# Substitutions in a nanobody against a bacterial DNA breaking-rejoining protein

Target, a bacterial DNA breaking-rejoining protein or one domain of it: MERKSMKKHILTMIFSVILYINPAVAKDVVHTKQVHFDKGTNGATFKGSVKGYDTVEYKLGAKEGQYMRVTLESKKAYFNIFEPGKGPGDMAMFIGNIRGNSYMGSLPASGSYTIQVYLMRNEARRGTTAPYTLHIGID

Starting nanobody, numbered sequentially along the chain: EVQLVESGGGLVQPGGSLTLSCAASGFTFSSAGMAWYRQAPGKKRELVAFIGLLGLANYMDSVKGRFTISRDNAKNSVYLQMNSLRAEDTAVYYCAAYREGSTKQSWGQGTLVTVSS

Predicted structure:
């Protein structure tokens, strides 16, 4: 009598655990790339794609007072720029879906900047994959 | 070997116009971003304009609305149309190419633009 009742409860608990685990697989992916300029260079061009709610982050070391240029050529992707010590969830220093896909400006601080490539919510929700060409330069 | 040859400079009066050209060879031009830089006497070289593969451009503030960067992939050439020229635009102008990945800068001899009454 006792053994049959315990086996039924164990089977129910296993099924519940399986359902609980599956939602965690849907987490958005952040793809991170380090930007390095070889000696004697001040710019780089990257081809890539961004899909759904995933983002691609380009990390770039720079100094206060340098001029940075960022140009994103894409039909559907945009980019944001975050100051050193800031990232997604913080206030961006440049918001591409408001200002357009072109930035040139003097940098306010020394450190690691984040250039985040993303899709707007409508395209992200559709699971769109958007190709892009990203140009980054420091002068 | 990358080669960039600037031309089209000259003497022009304030308010005048010039078109600069840059002929490129030794790399796949259509896969490179292109830029114009300038250097005035006693000053550091500064970025003037940049153009991407598909024609998206940006400009330094002092030239916005006066200068236009363009490219012709069939001629492996990048251009700078300069209108409403001012004395402070006097400089040697250089083009630069940015290929996929990191690009070592190759500077040509440049082309001199002099804006004077």
């Amino acid at each position: 009598m006792e053994r049959k009742s315990m086996k039924k409860h164990i089977l129910t608990m296993i099924f519940s655990v399986i359902l609980y685990i599956n939602p965690a697989v849907a987490k958005d992916v952040v793809h991170t790339k380090q930007v390095h300029f070889d000696k004697g260079t001040n710019g780089a061009t990257f081809k890539g794609s961004v899909k759904g709610y995933d983002t691609v982050e380009y990390k770039l070391g720079a100094k206060e007072g340098q001029y940075m240029r960022v140009t994103l050529e894409s039909k559907k992707a945009y980019f944001n720029i975050f100051e050193p010590g800031k990232g997604p969830g913080d206030m961006a220093m440049f918001i591409g879906n408001i200002r357009g896909n072109s930035y040139m400006g003097s940098l306010p601080a020394s450190g690691s900047y984040t250039i985040q490539v993303y899709l707007m919510r409508n395209e992200a929700r559709r699971g769109t994959t958007a190709p892009y060409t990203l140009h980054i330069g420091i002068d | 070997e990358v080669q960039l040859v600037e031309s089209g400079g000259g003497l022009v009066q304030p308010g005048g116009s010039l078109t600069l050209s840059c002929a490129a060879s030794g790399f796949t031009f259509s896969s490179a971003g292109m830029a114009w830089y300038r250097q005035a006497p006693g000053k550091k070289r500064e970025l003037v304009a940049f153009i991407g593969l598909l024609g998206l451009a940006n400009y330094m503030d002092s030239v916005k609305g006066r200068f236009t960067i363009s490219r012709d992939n069939a001629k492996n050439s990048v251009y700078l149309q300069m209108n409403s020229l001012r004395a402070e635009d006097t400089a040697v102008y250089y083009c630069a190419a940015y290929r996929e990945g990191s690009t070592k800068q190759s500077w040509g001899q440049g082309t001199l633009v002099t804006v004077s009454s």

All structures and binding outcomes below were predicted, and none was checked by experiment.

## The CDR2 and CDR3 loops

The first mutant changed the binder's L to M at position 53 and K to T at position 104. In CDR2, L53 had rested against target T133 and H135 and hydrogen-bonded to E73 through its backbone; in CDR3, K104 had touched target T41. The mutant ranked far lower than the starting design, which remained the running best. It could not be placed reliably on the target, so contacts offered no explanation.

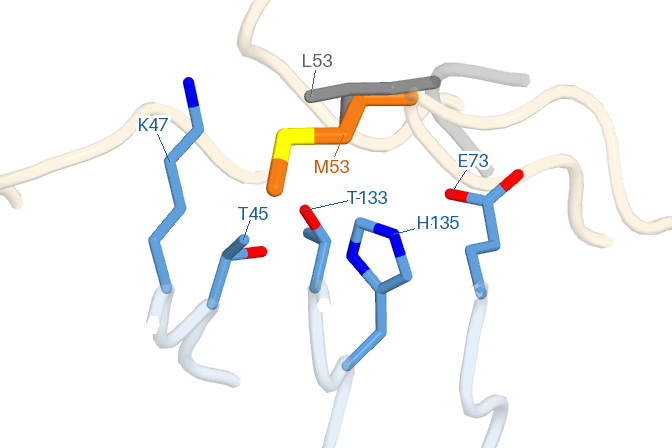
L to M at position 53, laid onto the earlier pose near target E73, T133 and H135, with the old side chain gray, the new one orange and target residues blue. These views use one predicted model apiece and draw its polar contacts as dashes; the text counts only contacts that most of the models share.

The next mutant paired L to V at position 53 with Y to E at position 98, where the CDR3 tyrosine had hydrogen-bonded to target N42 and lain against G43 and R69. Predicted affinity was lower. E98 formed a salt bridge with target R69, but V53 no longer reached target H135, and binder Y37 and N58 lost hydrogen bonds. These losses may have outweighed the new charge pair.

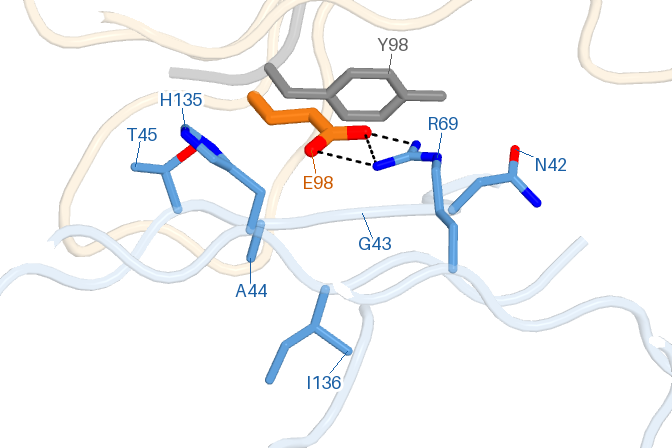
Y to E at position 98, with target N42, G43, T45 and R69.

Within CDR3, G to D at position 101 was combined with T to I at position 103. G101 had shared a backbone-to-backbone hydrogen bond with target T45, while T103 had only grazed target T41 to G43. The pair was predicted to be severely damaging. D101 held no persistent contact and I103 stayed marginal, suggesting that the backbone pairing may have depended on glycine's flexibility.

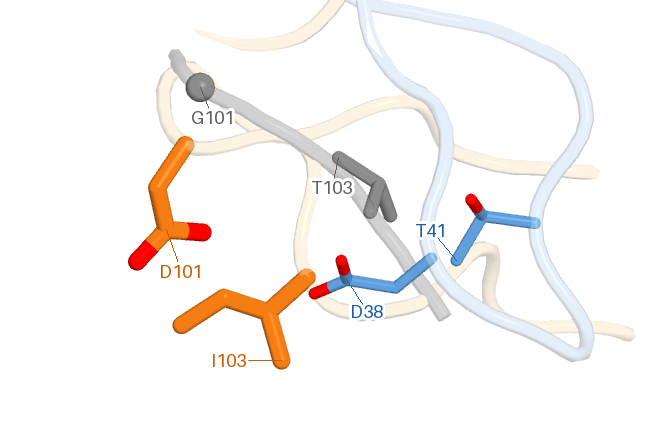
T to I at position 103 and G to D at position 101, with the old binder laid onto the new pose near target D38 and T41.

S to D at position 31 came with E to L at position 100. S31, in CDR1, had made no lasting contact, and E100, in CDR3, had leaned on target K47. This mutant outperformed the starting design by a wide margin in silico and became the running best, carrying both substitutions forward. L100 spread across target T45, F46 and K47, while D31 remained unengaged. Broader nonpolar contact with this strand plausibly helped, although neither substitution was tested alone.

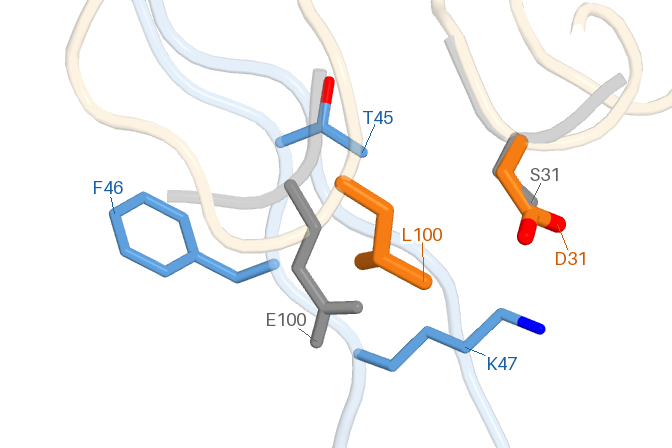
E to L at position 100 and S to D at position 31, with target T45, F46 and K47.

## The surfaces around target N42, E73 and M104

On this background, L to T at position 53 was joined by Q to Y at position 105. L53 had covered target T133 and H135; Q105, in CDR3, had touched target T41 and hydrogen-bonded to G40 and N42. By the model, the mutant was much less likely to bind. T53 added a hydrogen bond to target E73 but gave up the leucine's packing, and Y105 met target T41 and N42 without hydrogen bonds. Either loss could have been responsible.

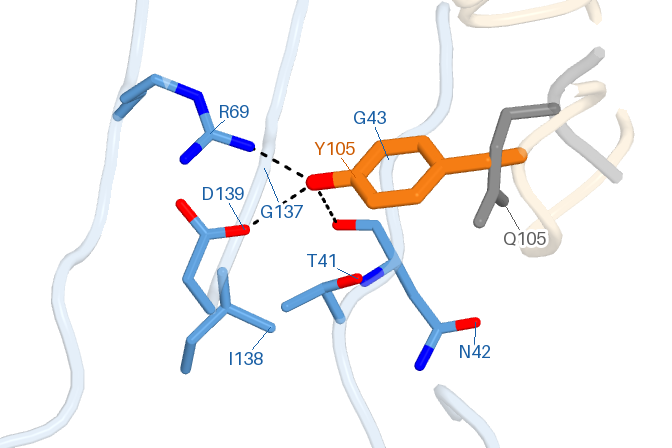
Q to Y at position 105, with target T41, N42, G43 and D139.

In CDR2, G to Y at position 52 accompanied N to V at position 58. G52 had brushed target E73 and H135, and N58 had contacted target S102 and M104 and hydrogen-bonded to the Y103 backbone. The mutant ranked far below the running best. No dependable binding arrangement emerged, so crowding by the bulky tyrosine remained only a conjecture.

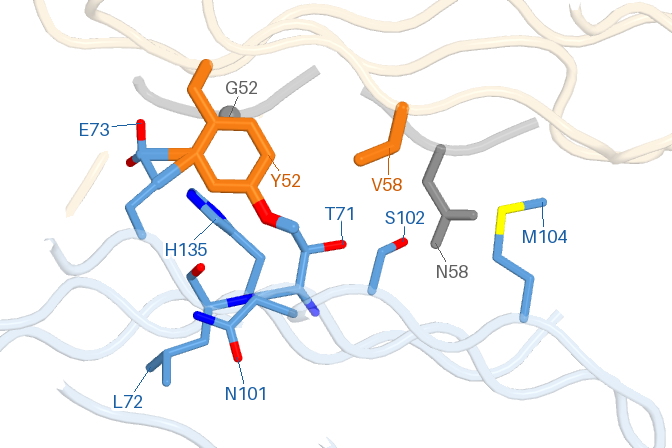
N to V at position 58 and G to Y at position 52, with target E73, S102, M104 and H135.

N to I at position 58 was then combined with Y to D at position 98. N58 had sat by target S102 to M104, and Y98 had engaged target N42, G43, T45 and R69. The combination was predicted to be advantageous, and both substitutions entered the running best. I58 lay against target R69 and M104, while D98 contacted target G43 and A44, kept the backbone bond to T45 and formed a salt bridge with R69. Binder D31 also paired with target K47, although binder Y37 lost its bonds to target N42 and D139. The substitutions probably suited arginine's dual character, a hydrocarbon stem with a charged tip, but their contributions were not separated.

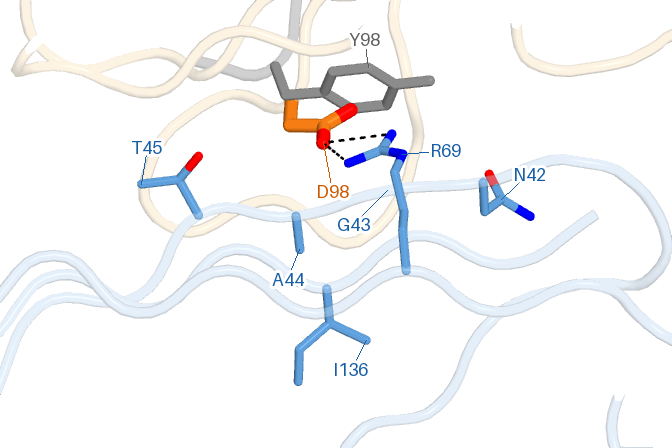
Y to D at position 98, with target G43, A44, T45 and R69.

## CDR2 and the charge pair at target D38

The following mutant carried I to E at position 58 and K to N at position 104. In the running best, I58 adjoined target R69 and M104, and K104 formed a salt bridge with target D38. Predicted affinity was far lower. E58 touched only target S102, without pairing with R69, and N104 made glancing contacts at most. Loss of the nonpolar packing, the salt bridge or both was the likely cause.

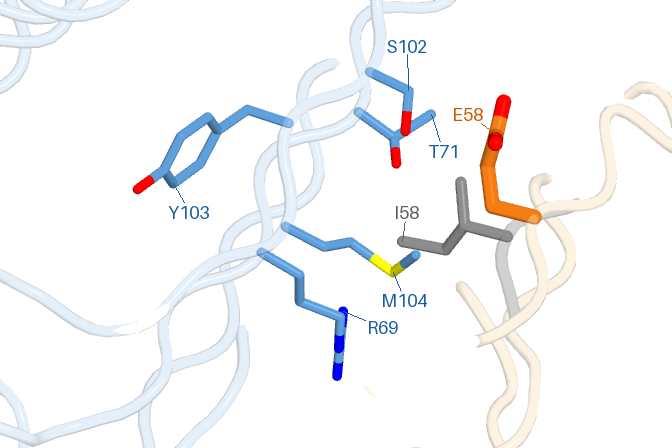
I to E at position 58, with target R69, S102 and M104.

L to R at position 54 and K to L at position 104 replaced side chains that had met target E73 and D38, respectively. The mutant underperformed heavily in silico. R54 kept the backbone bond to target E73 but formed no salt bridge, and L104 disengaged. A charge pair had apparently been surrendered without a replacement.

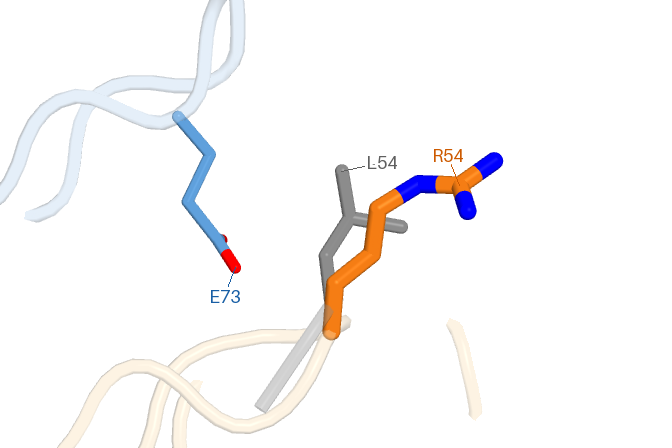
L to R at position 54, beside target E73.

## The target strand from N42 to K47 and nearby R69

R to Q at position 99 was made with L to E at position 100. R99 had skimmed target A44 and T45, whereas L100 had spanned target T45 to K47. The pair was predicted to be tolerated, ranking about level with the running best, and was not carried forward. Q99 stayed peripheral, and E100 retained target T45 and K47 but lost F46. Leucine therefore seemed dispensable in this setting, perhaps because glutamate suited the neighboring lysine or because Q99 compensated.

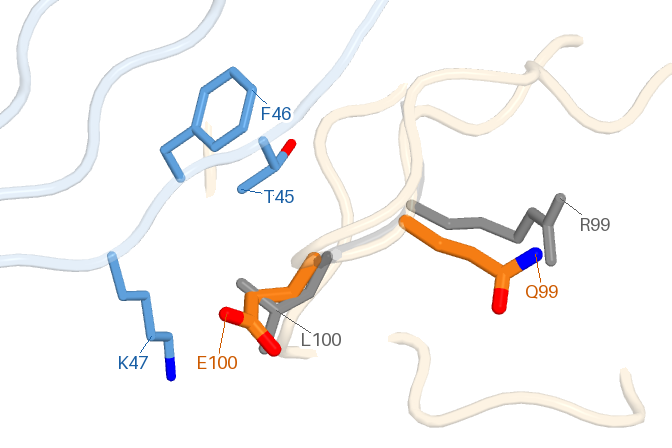
L to E at position 100 and R to Q at position 99, with target T45, F46 and K47.

Another mutant introduced L to Y at position 53, next to target T133 and H135, and D to H at position 98, the partner of target R69. It was far less likely to bind, by the model. Its placement was too uncertain to assign contacts, though added bulk at 53 and the missing negative charge at 98 were both plausible liabilities.

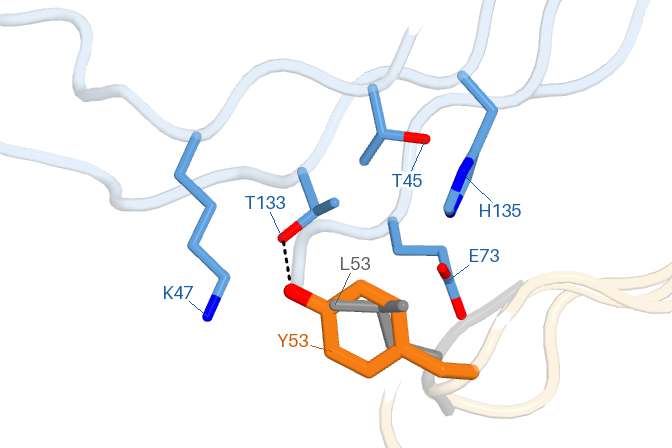
L to Y at position 53, with target E73, T133 and H135.

D to E at position 98 and K to S at position 104 altered the residues bridging to target R69 and D38. The mutant ranked much lower. E98 preserved its salt bridge, but S104 scarcely reached the target, and binder G33 lost its backbone bond to target T45. The broken D38 pairing, a poorer fit of the longer acid, or both may have accounted for this.

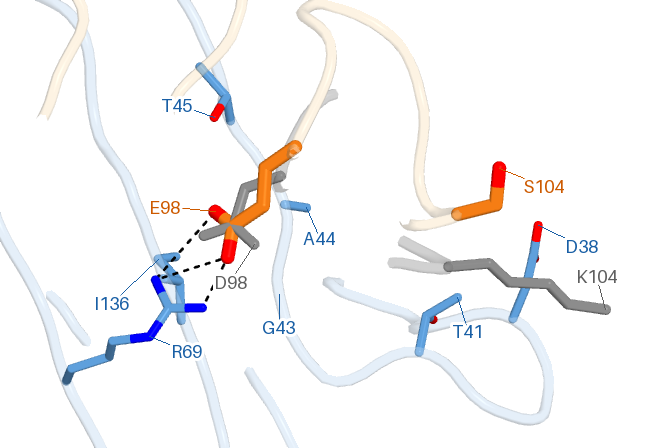
D to E at position 98 and K to S at position 104, with target D38, T45 and R69.

L to I at position 56 was tested with D to L at position 98. L56, in CDR2, had lain over target T71 and E73, and D98 had paired with target R69. The substitutions were predicted to be highly damaging. I56 kept the same partners, whereas L98 touched R69 without being able to balance its charge, making the lost salt bridge the more likely cause.

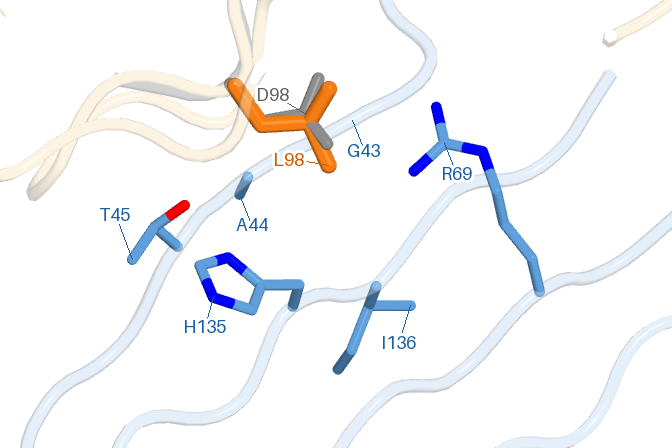
D to L at position 98, with target G43, A44, T45 and R69.

Next came A to Q at position 35 and L to Q at position 100. A35, in CDR1, had just reached target R69, and L100 had covered target T45 to K47. Predicted affinity fell sharply. Q35 pressed against R69, while binder F50 lost that contact and binder L53 lost target H135; Q100 retained only target K47. The larger residue at 35 may have displaced its neighbors, compounding the reduced strand coverage.

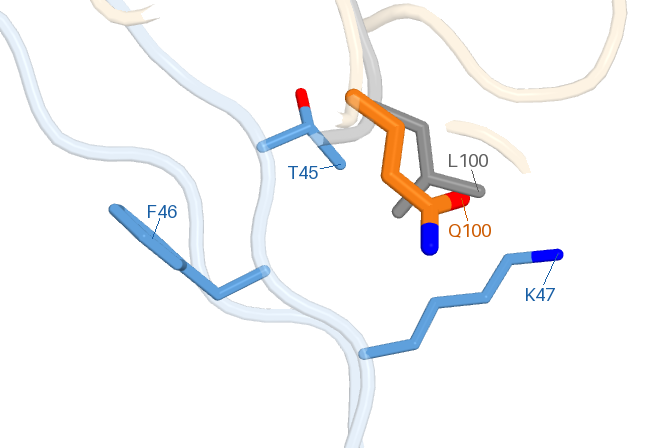
L to Q at position 100, with target T45, F46 and K47.

L to V at position 100, over the same strand, was coupled with Q to R at position 105, where glutamine had nestled against target N42 and G43. The mutant greatly underperformed the running best in silico. V100 lost target F46, and R105 hydrogen-bonded to target N42 but brought its positive charge close to R69. Repulsion was a reasonable explanation, since losing F46 had been tolerated earlier.

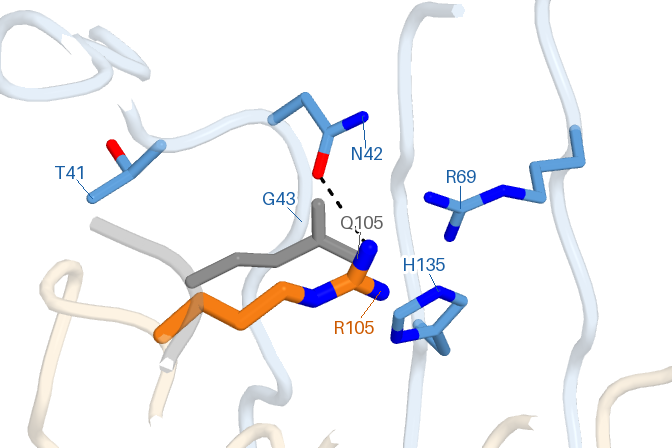
Q to R at position 105, with target T41, N42 and R69.

D to E at position 98 was also paired with L to E at position 100, changing the partners of target R69 and of T45 to K47. This mutant ranked far lower. E98 maintained the salt bridge, and E100 again contacted target T45 and K47. Because E100 had been tolerated alongside Q99, suspicion fell on the extra length at 98, although the differing residue at 99 prevented a clean comparison.

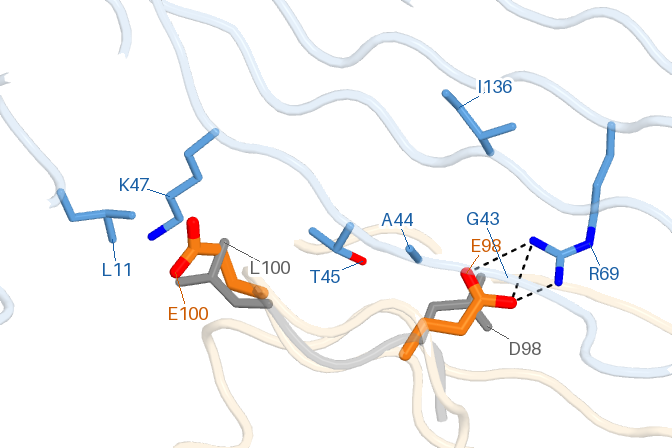
D to E at position 98 and L to E at position 100, with target T45, K47 and R69.

I to T at position 58 and D to S at position 98 put small hydroxyl side chains in place of residues that had both contacted target R69. The model rated binding much less likely. T58 hydrogen-bonded to target S102 and still touched M104 but left R69, to which S98 offered a hydrogen bond. These neutral interactions probably could not replace the packing and salt bridge around the arginine.

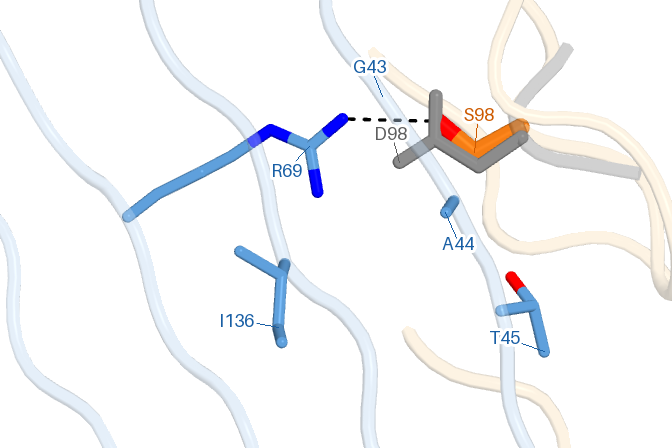
D to S at position 98, with target A44, T45 and R69.

D to V at position 98 and L to T at position 100 replaced the acid facing target R69 and the leucine along target T45 to K47. Predicted affinity was much lower. V98 retained target G43, A44 and T45 but lacked the salt bridge, and T100 reached only target K47. Binder Y37 also lost its hydrogen bond to target R69, so a looser hold on both the arginine and the strand may have contributed.

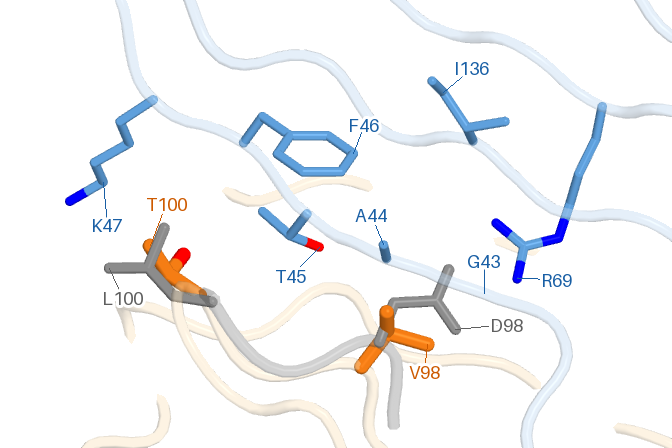
D to V at position 98 and L to T at position 100, with target T45, F46, K47 and R69.

## The interface as a whole

The best design overall combined S to D at position 31, N to I at position 58, Y to D at position 98 and E to L at position 100. It ranked far higher than the starting nanobody, and its interface was predicted with confidence.

Final sequence: EVQLVESGGGLVQPGGSLTLSCAASGFTFSDAGMAWYRQAPGKKRELVAFIGLLGLAIYMDSVKGRFTISRDNAKNSVYLQMNSLRAEDTAVYYCAADRLGSTKQSWGQGTLVTVSS

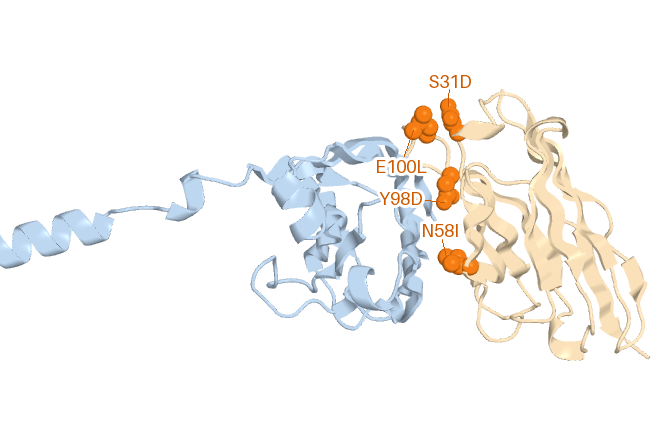
The whole final complex, with the target pale blue, the binder pale orange and the side chains that differ from the start as orange spheres.

Because substitutions always came in pairs, preferences at single positions remained inferences. The predictions favored a binder that surrounded target R69, with a short acid at 98, a hydrogen bond from Y37, and nonpolar side chains at 47, 50 and 58 that also covered target M104, T71 and H135. Along target T45 to K47, they favored glycine at binder position 101 for backbone pairing and leucine at 100, although glutamate there was tolerated together with Q99. Binder D31 and K104 supplied opposite charges to target K47 and D38. Leucines at binder positions 53, 54 and 56 covered the surface around target E73 and T133, and neutral Q105 fitted against target N42.

The predictions disfavored mutants that lengthened or neutralized the acid at 98, replaced binder L53 or K104, or swapped I58 for a polar residue. They also went against those that enlarged the small binder residues at 35, 52 or 101, or placed a positive charge at 105, close to target R69.